# Designing a minibinder against a DUF47 family protein

The target is a DUF47 family protein from Actinomycetota, or possibly one domain of it.

Target sequence: MGIRDFIHFLEEHQDRLKRSQSLSDEEREETLREAETMVGMADAAIRELESVIVNRRLNLPEEHAVRFAQDVFLYLREEEEKIKEALREPAPRDAAEGPL

Starting binder: SPRARKLFKRALEFFAFLRSIEDPNRLRAAYLIALIILKNFREGNADSEEIKEAFYDAADKYDEAETPEELEEVVEELEERVEEILAEAQ

Structure prediction before any mutation:
Amino acid sequence: MGIRDFIHFLEEHQDRLKRSQSLSDEEREETLREAETMVGMADAAIRELESVIVNRRLNLPEEHAVRFAQDVFLYLREEEEKIKEALREPAPRDAAEGPL
Amino acid sequence: SPRARKLFKRALEFFAFLRSIEDPNRLRAAYLIALIILKNFREGNADSEEIKEAFYDAADKYDEAETPEELEEVVEELEERVEEILAEAQ
């Protein structure tokens, strides 16, 4: 069941952002490393998919599917960057406007 | 990192699912449903349990649909339901 699994996957990412606001110091450091890994993997996947588009003769449905895959990895990248930003801000609401 | 690789692998599994769809009408519908879902997660609308219920109902209706018309209805009904829920939340 692919669509249900896709919803579950996106929910899991949503939960990561929420949980990143209340981590222990140990969890914080591990979560930052995971986020950096996810960003790197997403960037690599986006580059590989762009290479597919450039180097292969895709029909319209195939190109749409590859572009959608890139969009999902971009979303993952964006969410993991939000996690990294939240972990730099000890009080996310209070810290959003005022650097220390 | 095992967790990061697990999450990445789940994204790859969804793309494998899309690639497995031979019928152009089923592929288009799955693609459009996934786009609607992704858009609403991006926009912060998926915090709503009603929105998530709409997503899961669409996934089930997609699996049950057999004709191009039924597939189009699943997409249209999902769009309308999400729009109604968001309008009511204002």
């Amino acid at each position: 069941m692919g669509i249900r699994d896709f919803i579950h996957f996106l929910e899991e990412h949503q939960d990561r952002l929420k949980r990143s606001q209340s981590l222990s110091d140990e969890e914080r450091e591990e979560t930052l490393r995971e986020a950096e890994t996810m960003v790197g993997m997403a960037d690599a996947a986006i580059r590989e998919l762009e290479s597919v588009i450039v180097n292969r003769r895709l029909n319209l449905p195939e190109e749409h599917a590859v572009r959608f895959a890139q969009d999902v990895f971009l979303y993952l990248r964006e969410e993991e960057e939000k996690i990294k930003e939240a972990l730099r801000e000890p009080a996310p609401r209070d810290a959003a406007e005022g650097p220390l | 990192s095992p967790r990061a690789r697990k999450l990445f692998k789940r994204a790859l599994e969804f793309f494998a699912f899309l690639r497995s769809i031979e019928d152009p009408n089923r592929l288009r519908a799955a693609y459009l449903i996934a786009l609607i879902i992704l858009k609403n997660f991006r926009e912060g609308n998926a915090d709503s349990e009603e929105i998530k219920e709409a997503f899961y109902d669409a996934a089930d209706k997609y699996d049950e649909a057999e004709t191009p018309e039924e597939l189009e209805e699943v997409v249209e009904e999902l769009e309308e339901r999400v729009e109604e829920i968001l309008a009511e939340a204002q």

All structures here are computed, and every verdict on binding is a prediction drawn from them, with nothing measured.

1. What does R3N+F14W do to the starting binder, our first working design? Predicted binding hardly moves. The binder's Arg3 forms salt bridges with the target's Glu30 and Glu34, whereas neutral asparagine offers only a hydrogen bond to Glu34. Trp14 keeps phenylalanine's contacts with the target's Gly2, Phe6 and Phe68 and also reaches Ile3. The mutations may offset each other, or neither may matter much.

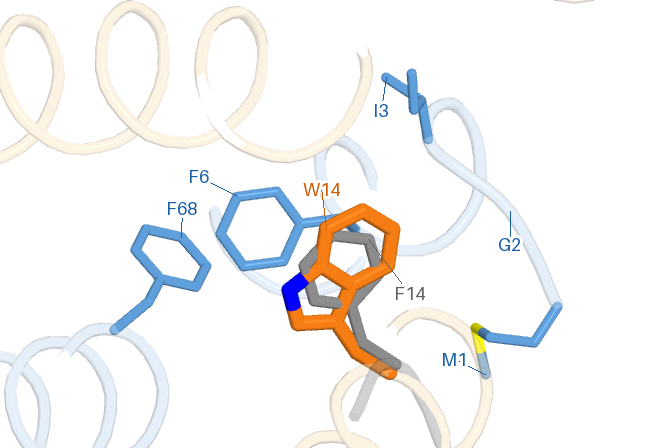
F14W near the target's Gly2, Ile3, Phe6 and Phe68, with the old side chain gray, the new one orange and target residues blue. Dashes in these pictures mark polar contacts in a single prediction; the text counts only contacts that most of the models share.

2. How does R10N+F41E+D63P fare? It brings a large predicted loss. Asn10 gives up a salt bridge to the target's Glu12. Glu41 gains a hydrogen bond to the target's Tyr75, but puts a charge against greasy Leu10, where an aromatic ring lay. Position 63 has no lasting target contact, yet proline there could disrupt the binder's third helix. Any of these could contribute.

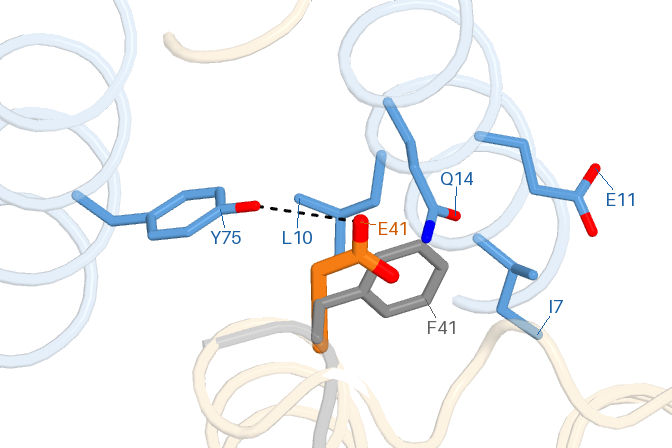
F41E among the target's Leu10, Glu11, Gln14 and Tyr75.

3. And if we try R10L+Y31E? The prediction is essentially unchanged. The binder's Leu10 still touches the target's Phe9, without arginine's bridge to Glu12, so that bridge alone is unlikely to explain the previous result. In the second helix, Glu31 abandons tyrosine's contacts with the target's His64 and Phe68 and only grazes Ala65. That ring too seems dispensable here.

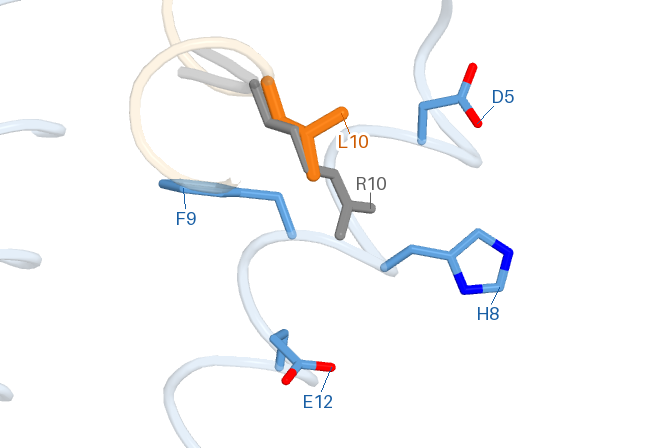
R10L beside the target's Phe9 and Glu12.

4. What should we expect from A4N+D60R? There is no clear predicted change. The binder's Asn4 stays against the target's Met38 and trades alanine's contact with Thr37 for a hydrogen bond to the Glu34 backbone. Reversing the charge at binder position 60 removes a salt bridge to the target's Arg4. Exposed ion pairs compete with water and are often worth little, which may apply here.

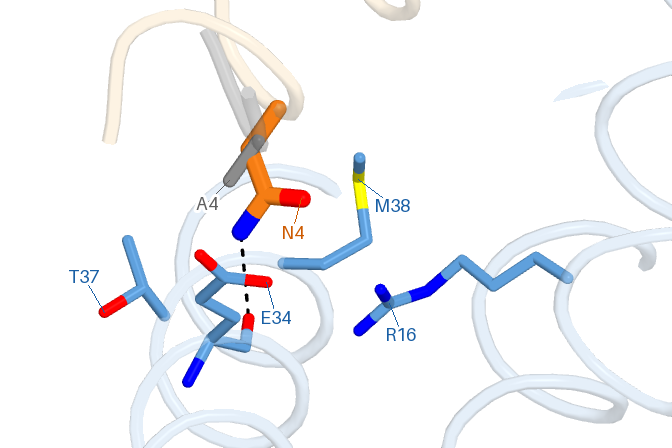
A4N near the target's Glu34, Thr37 and Met38.

5. Where does L12W+Y62H take us? To a predicted gain, and this mutant becomes the working design. Leu12, in the binder's first helix, only brushes the target's Phe73, but tryptophan's broad ring lies against Ala45, Leu49 and Phe73. The binder's Phe8 also picks up the target's Met38, Ala42 and Leu76. His62 simply keeps tyrosine's contact with the target's Ile3. Better coverage of a hydrophobic patch is the likely reason, though Trp12 is not tested alone.

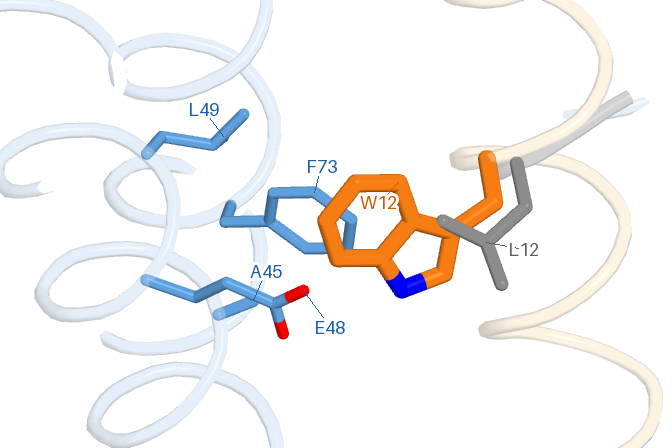
L12W facing the target's Ala45, Glu48, Leu49 and Phe73.

6. Does F17Y+K52R make a difference? Very little, by prediction, and the working design stands. The binder's Tyr17 rests on the target's Met1 and Gly2, just as phenylalanine does. Arg52, in the third helix, preserves lysine's salt bridge to the target's Glu11 and adds a hydrogen bond to Gln14. Both mutations largely preserve the existing chemistry.

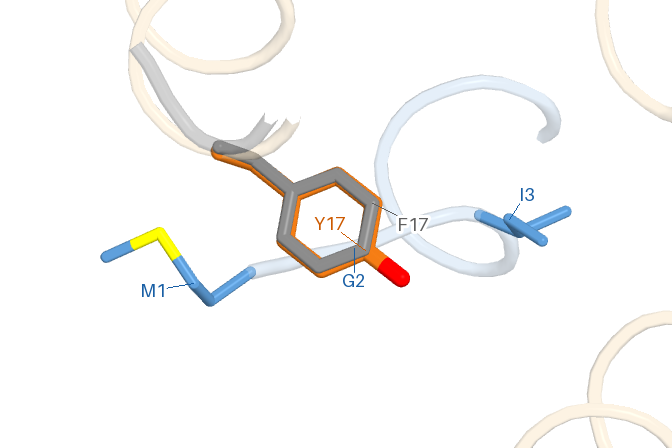
F17Y beside the target's Met1, Gly2 and Ile3.

7. What about F15Y+F17Y? This pair yields a predicted gain and enters the working design. The binder's Tyr15 meets the same target residues as phenylalanine, namely Leu49, Ala65, Val66 and Ala69, and Tyr17 stays on Met1 and Gly2. The binder's Trp12 now also touches the target's Glu48. Since F17Y brings no gain in the previous mutant, Tyr15 is the likelier contributor, but the contacts do not show how its hydroxyl would help.

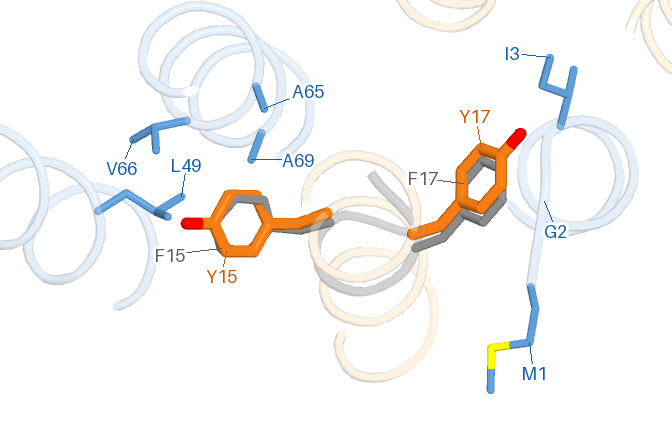
F15Y and F17Y with the target's Met1, Gly2, Leu49, Ala65, Val66 and Ala69.

8. How does the binder respond to I37V+H62N? Its predicted binding holds steady. Val37, a carbon shorter than isoleucine, still reaches the target's Phe6 and Ile7. Asn62 all but loses histidine's contact with the target's Ile3, suggesting that a ring at binder position 62 contributes little.

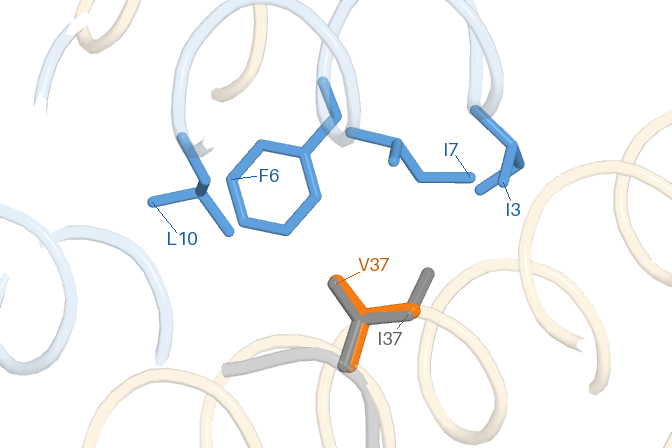
I37V near the target's Phe6 and Ile7.

9. Now take R5Y+D47T: what follows? Neither a gain nor a loss is predicted. Binder position 5 only skims the target's Met41, as arginine or tyrosine. Asp47, in a binder loop, has a hydrogen bond to the target's Gln14 and a salt bridge to Lys18. Threonine makes neither, so these polar links appear optional.

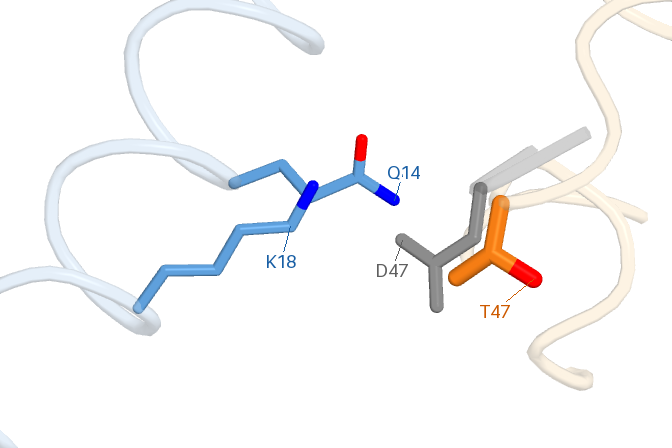
D47T beside the target's Gln14 and Lys18.

10. What comes of R19N+L38T? A predicted loss. Leu38, in the binder's second helix, nestles among the target's Leu10, Phe68, Asp71, Val72 and Tyr75. Smaller, more polar threonine makes only glancing contacts, plausibly leaving this mostly hydrophobic pocket underfilled. Asn19 also drops arginine's salt bridge to the target's Glu62, along with its unfavorable closeness to Arg56, so this mutant alone cannot separate the causes.

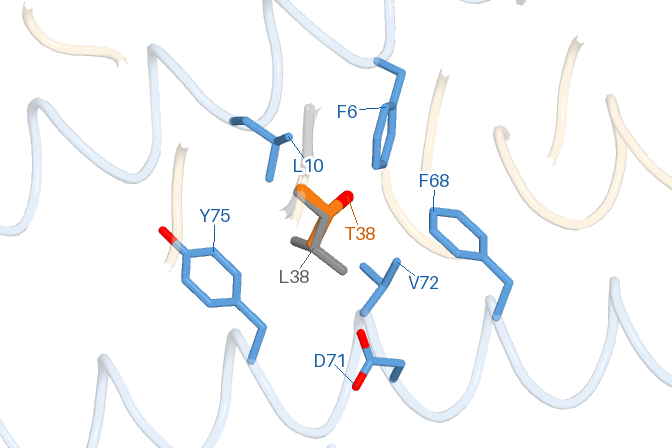
L38T amid the target's Leu10, Phe68, Asp71, Val72 and Tyr75.

11. What does R19K+D47E tell us? Predicted binding stays level. The binder's Glu47 keeps the salt bridge to the target's Lys18 but not the hydrogen bond to Gln14. Lys19, like asparagine before it, has no lasting target contact. Arginine's contacts can thus go without evident cost, which points toward L38T as the source of the previous loss.

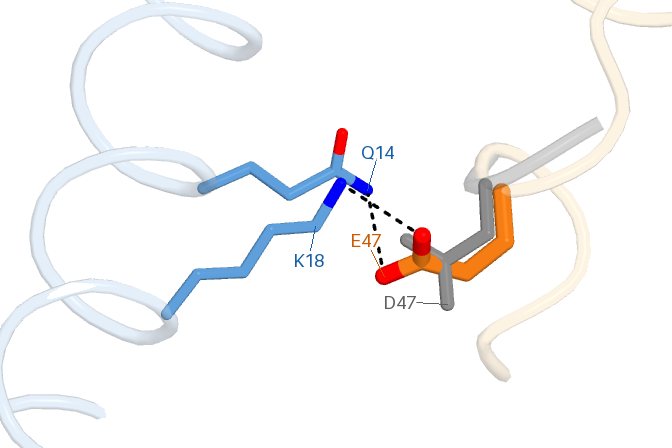
D47E near the target's Gln14 and Lys18.

12. Suppose we make A4F+F14I? The result is a predicted tie with the working design. The binder's Phe4 spreads beyond alanine's contact with the target's Met38 to Arg16, Glu34 and Thr37. Ile14 retains the target's Phe6 and Phe68 but lets go of Gly2 and Ile3. Added surface in one place may balance lost surface in the other.

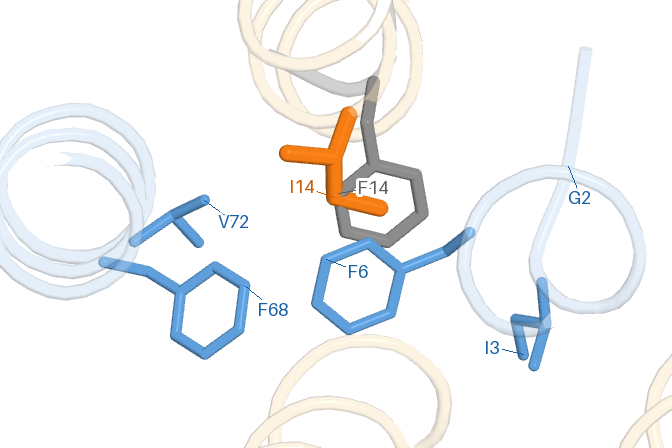
F14I with the target's Gly2, Ile3, Phe6 and Phe68.

13. How about L18F+A46V+D47S? Together they give a predicted loss. The binder's Phe18 adds the target's Phe68 to leucine's contact with Ala65, Val46 grazes Gln14 as alanine does, and Ser47 loses the links to Gln14 and Lys18. Threonine forfeits those links without a predicted penalty, so the contacts explain little. Crowding by the new ring, or strain from valine in the loop, is possible.

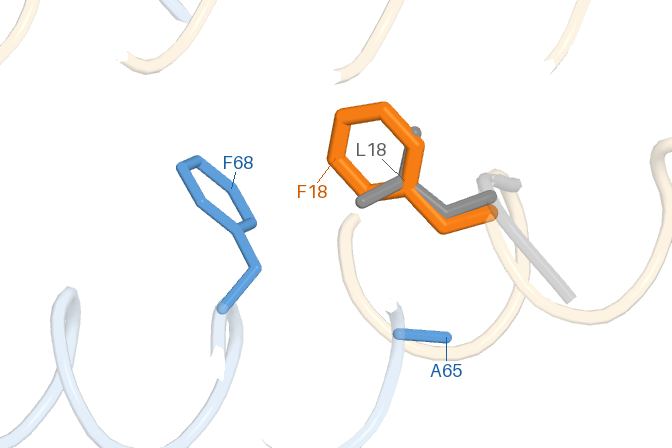
L18F beside the target's Ala65 and Phe68.

14. What is the effect of R10M+A16E+R28T? We see a predicted gain, and all three mutations join the working design. The binder's flexible, nonpolar Met10 lies against the target's Phe9, without the bridge to Glu12. Position 16 stays clear of the target, and Thr28 just brushes its Pro61. The binder's Ser1 and Ala4 newly meet the target's Thr37, while Phe8 and Trp12 shed some contacts. The first helix may sit differently, but no single mutation can claim the credit.

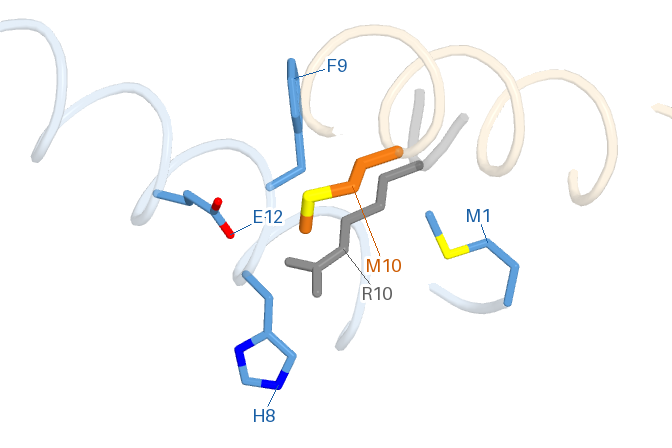
R10M near the target's Phe9 and Glu12.

15. Where does F8H+L18Y+P24E leave us? With a large predicted loss. The binder's Phe8 covers the target's Met41, Ala45 and Phe73; polar histidine loses Ala45 and probably suits this greasy surface poorly. Glu24 gives up proline's contact with the target's Pro61. Tyr18 reaches the target's Phe68, as Phe18 does. Both mutants with a ring at position 18 thus fare worse, although each carries other mutations.

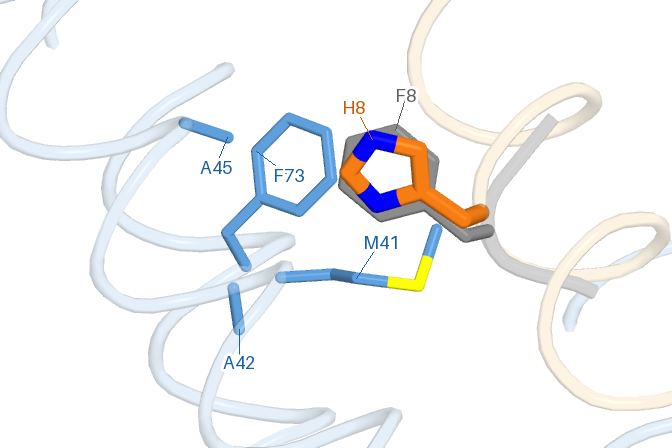
F8H facing the target's Met41, Ala45 and Phe73.

16. What happens with L27W+F55W? The prediction is a loss. The binder's Trp27 keeps the target's Pro61 and Ala65 and exchanges Glu62 for His64, while Trp55 touches Ile7 just as phenylalanine does. Elsewhere, the binder's Leu18 parts from the target's Ala65. The added bulk finds little new surface and may nudge the helices out of place.

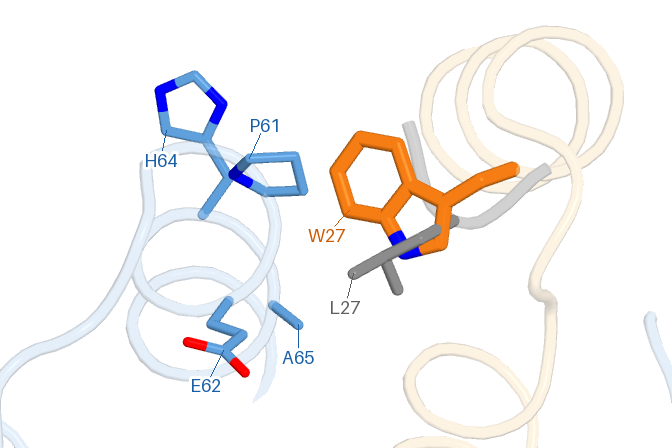
L27W near the target's Pro61, Glu62, His64 and Ala65.

17. How do F41Y+Y56F, adding one hydroxyl and removing another, play out? Predicted binding is about the same. The binder's Tyr41 stays on the target's Leu10 and Gln14, though it leaves Glu11. Phe56 loses tyrosine's hydrogen bonds to the target's His8 and Glu11 but still lies against them, and against Arg4 and Ile7. The ring at position 56 probably matters more than its hydroxyl.

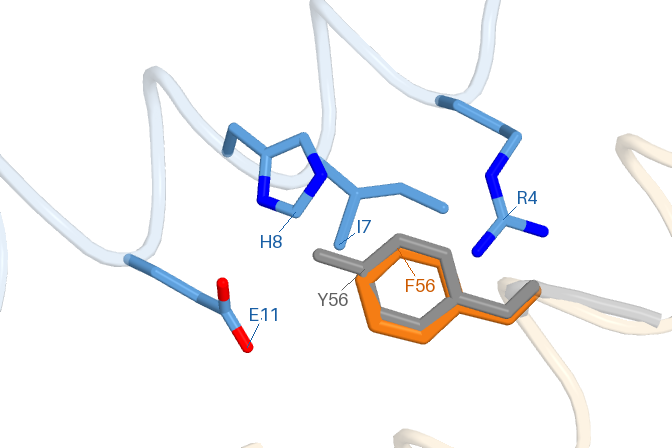
Y56F among the target's Arg4, Ile7, His8 and Glu11.

18. And K6A+M10F? This mutant shows a predicted loss. The binder's Ala6 cannot make lysine's salt bridge to the target's Glu12, and its Leu7 also loses touch with that glutamate. Phe10 extends from the target's Phe9 to Met1 and Asp5. With Arg10 already gone, leaving Glu12 unpaired may be costly, or the rigid ring may fit less well than methionine.

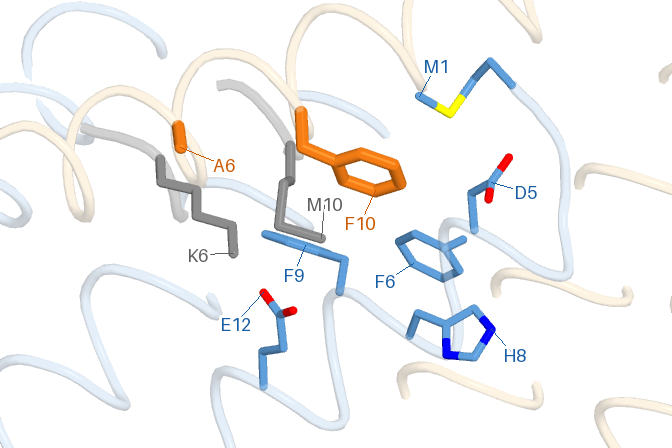
M10F and K6A with the target's Met1, Asp5, Phe9 and Glu12.

19. What do we get from R3K+L7F+Y15G? A predicted loss, so the working design stays. The binder's Lys3 lacks arginine's bridges to the target's Glu30 and Glu34, while Phe7 keeps leucine's contacts with Phe9, Glu12, His13 and Met38. Gly15 leaves the target's Leu49 and Val66 and scarcely reaches Ala69, and glycine also tends to destabilize helices. Since R3N removes the same bridges in a mutant with no predicted loss, Gly15 is the leading suspect.

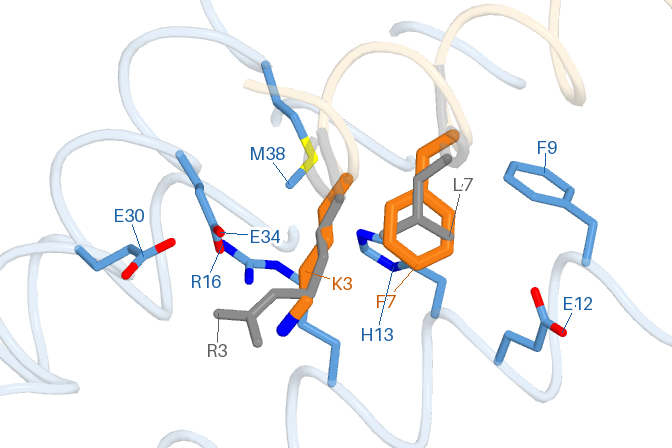
L7F and R3K with the target's Phe9, Glu12, His13, Glu30, Glu34 and Met38.

The best design overall is mutant 14, carrying R10M+L12W+F15Y+A16E+F17Y+R28T+Y62H. It shows a large predicted gain over the start, and its interface is modelled with confidence.

Final binder: SPRARKLFKMAWEFYEYLRSIEDPNRLTAAYLIALIILKNFREGNADSEEIKEAFYDAADKHDEAETPEELEEVVEELEERVEEILAEAQ

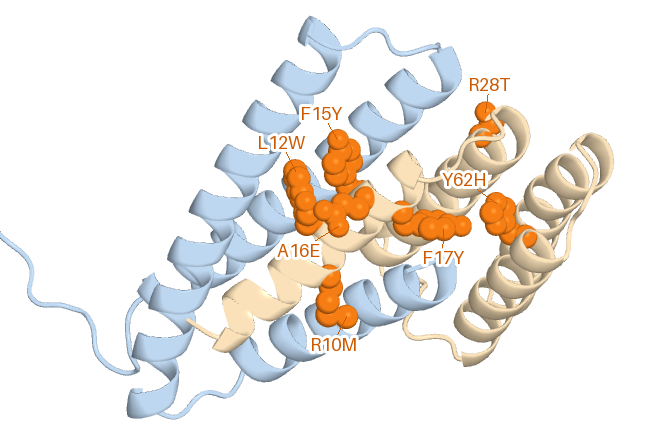
The final complex, with the target pale blue, the binder pale orange and side chains that differ from the start as orange spheres.

So what does this target want? The predictions favor well-fitted hydrophobic side chains, though most positions are judged from combined mutations. On the binder's first helix, they favor Phe8, Trp12 and Tyr15 over the target surface formed by Met41, Ala45, Leu49, Val66, Ala69 and Phe73. Binder position 10 suits methionine against the target's Phe9, and position 14 accepts several large nonpolar residues against Phe6 and Phe68. On the binder's second helix, Leu38 should fill the pocket by the target's Leu10, Val72 and Tyr75, with an aromatic ring beside it at position 41. Either tyrosine or phenylalanine serves at binder position 56.

The predictions are more lenient toward the polar contacts of binder positions 3, 19, 47 and 60, although Lys6 may be worth keeping for the target's Glu12. They caution against polar or tiny replacements at binder positions 8, 15, 38 and 41, against proline within a helix, and against extra bulk at 10, 18, 27 or 55, where touching as much of the target, or more, does not ensure a predicted gain.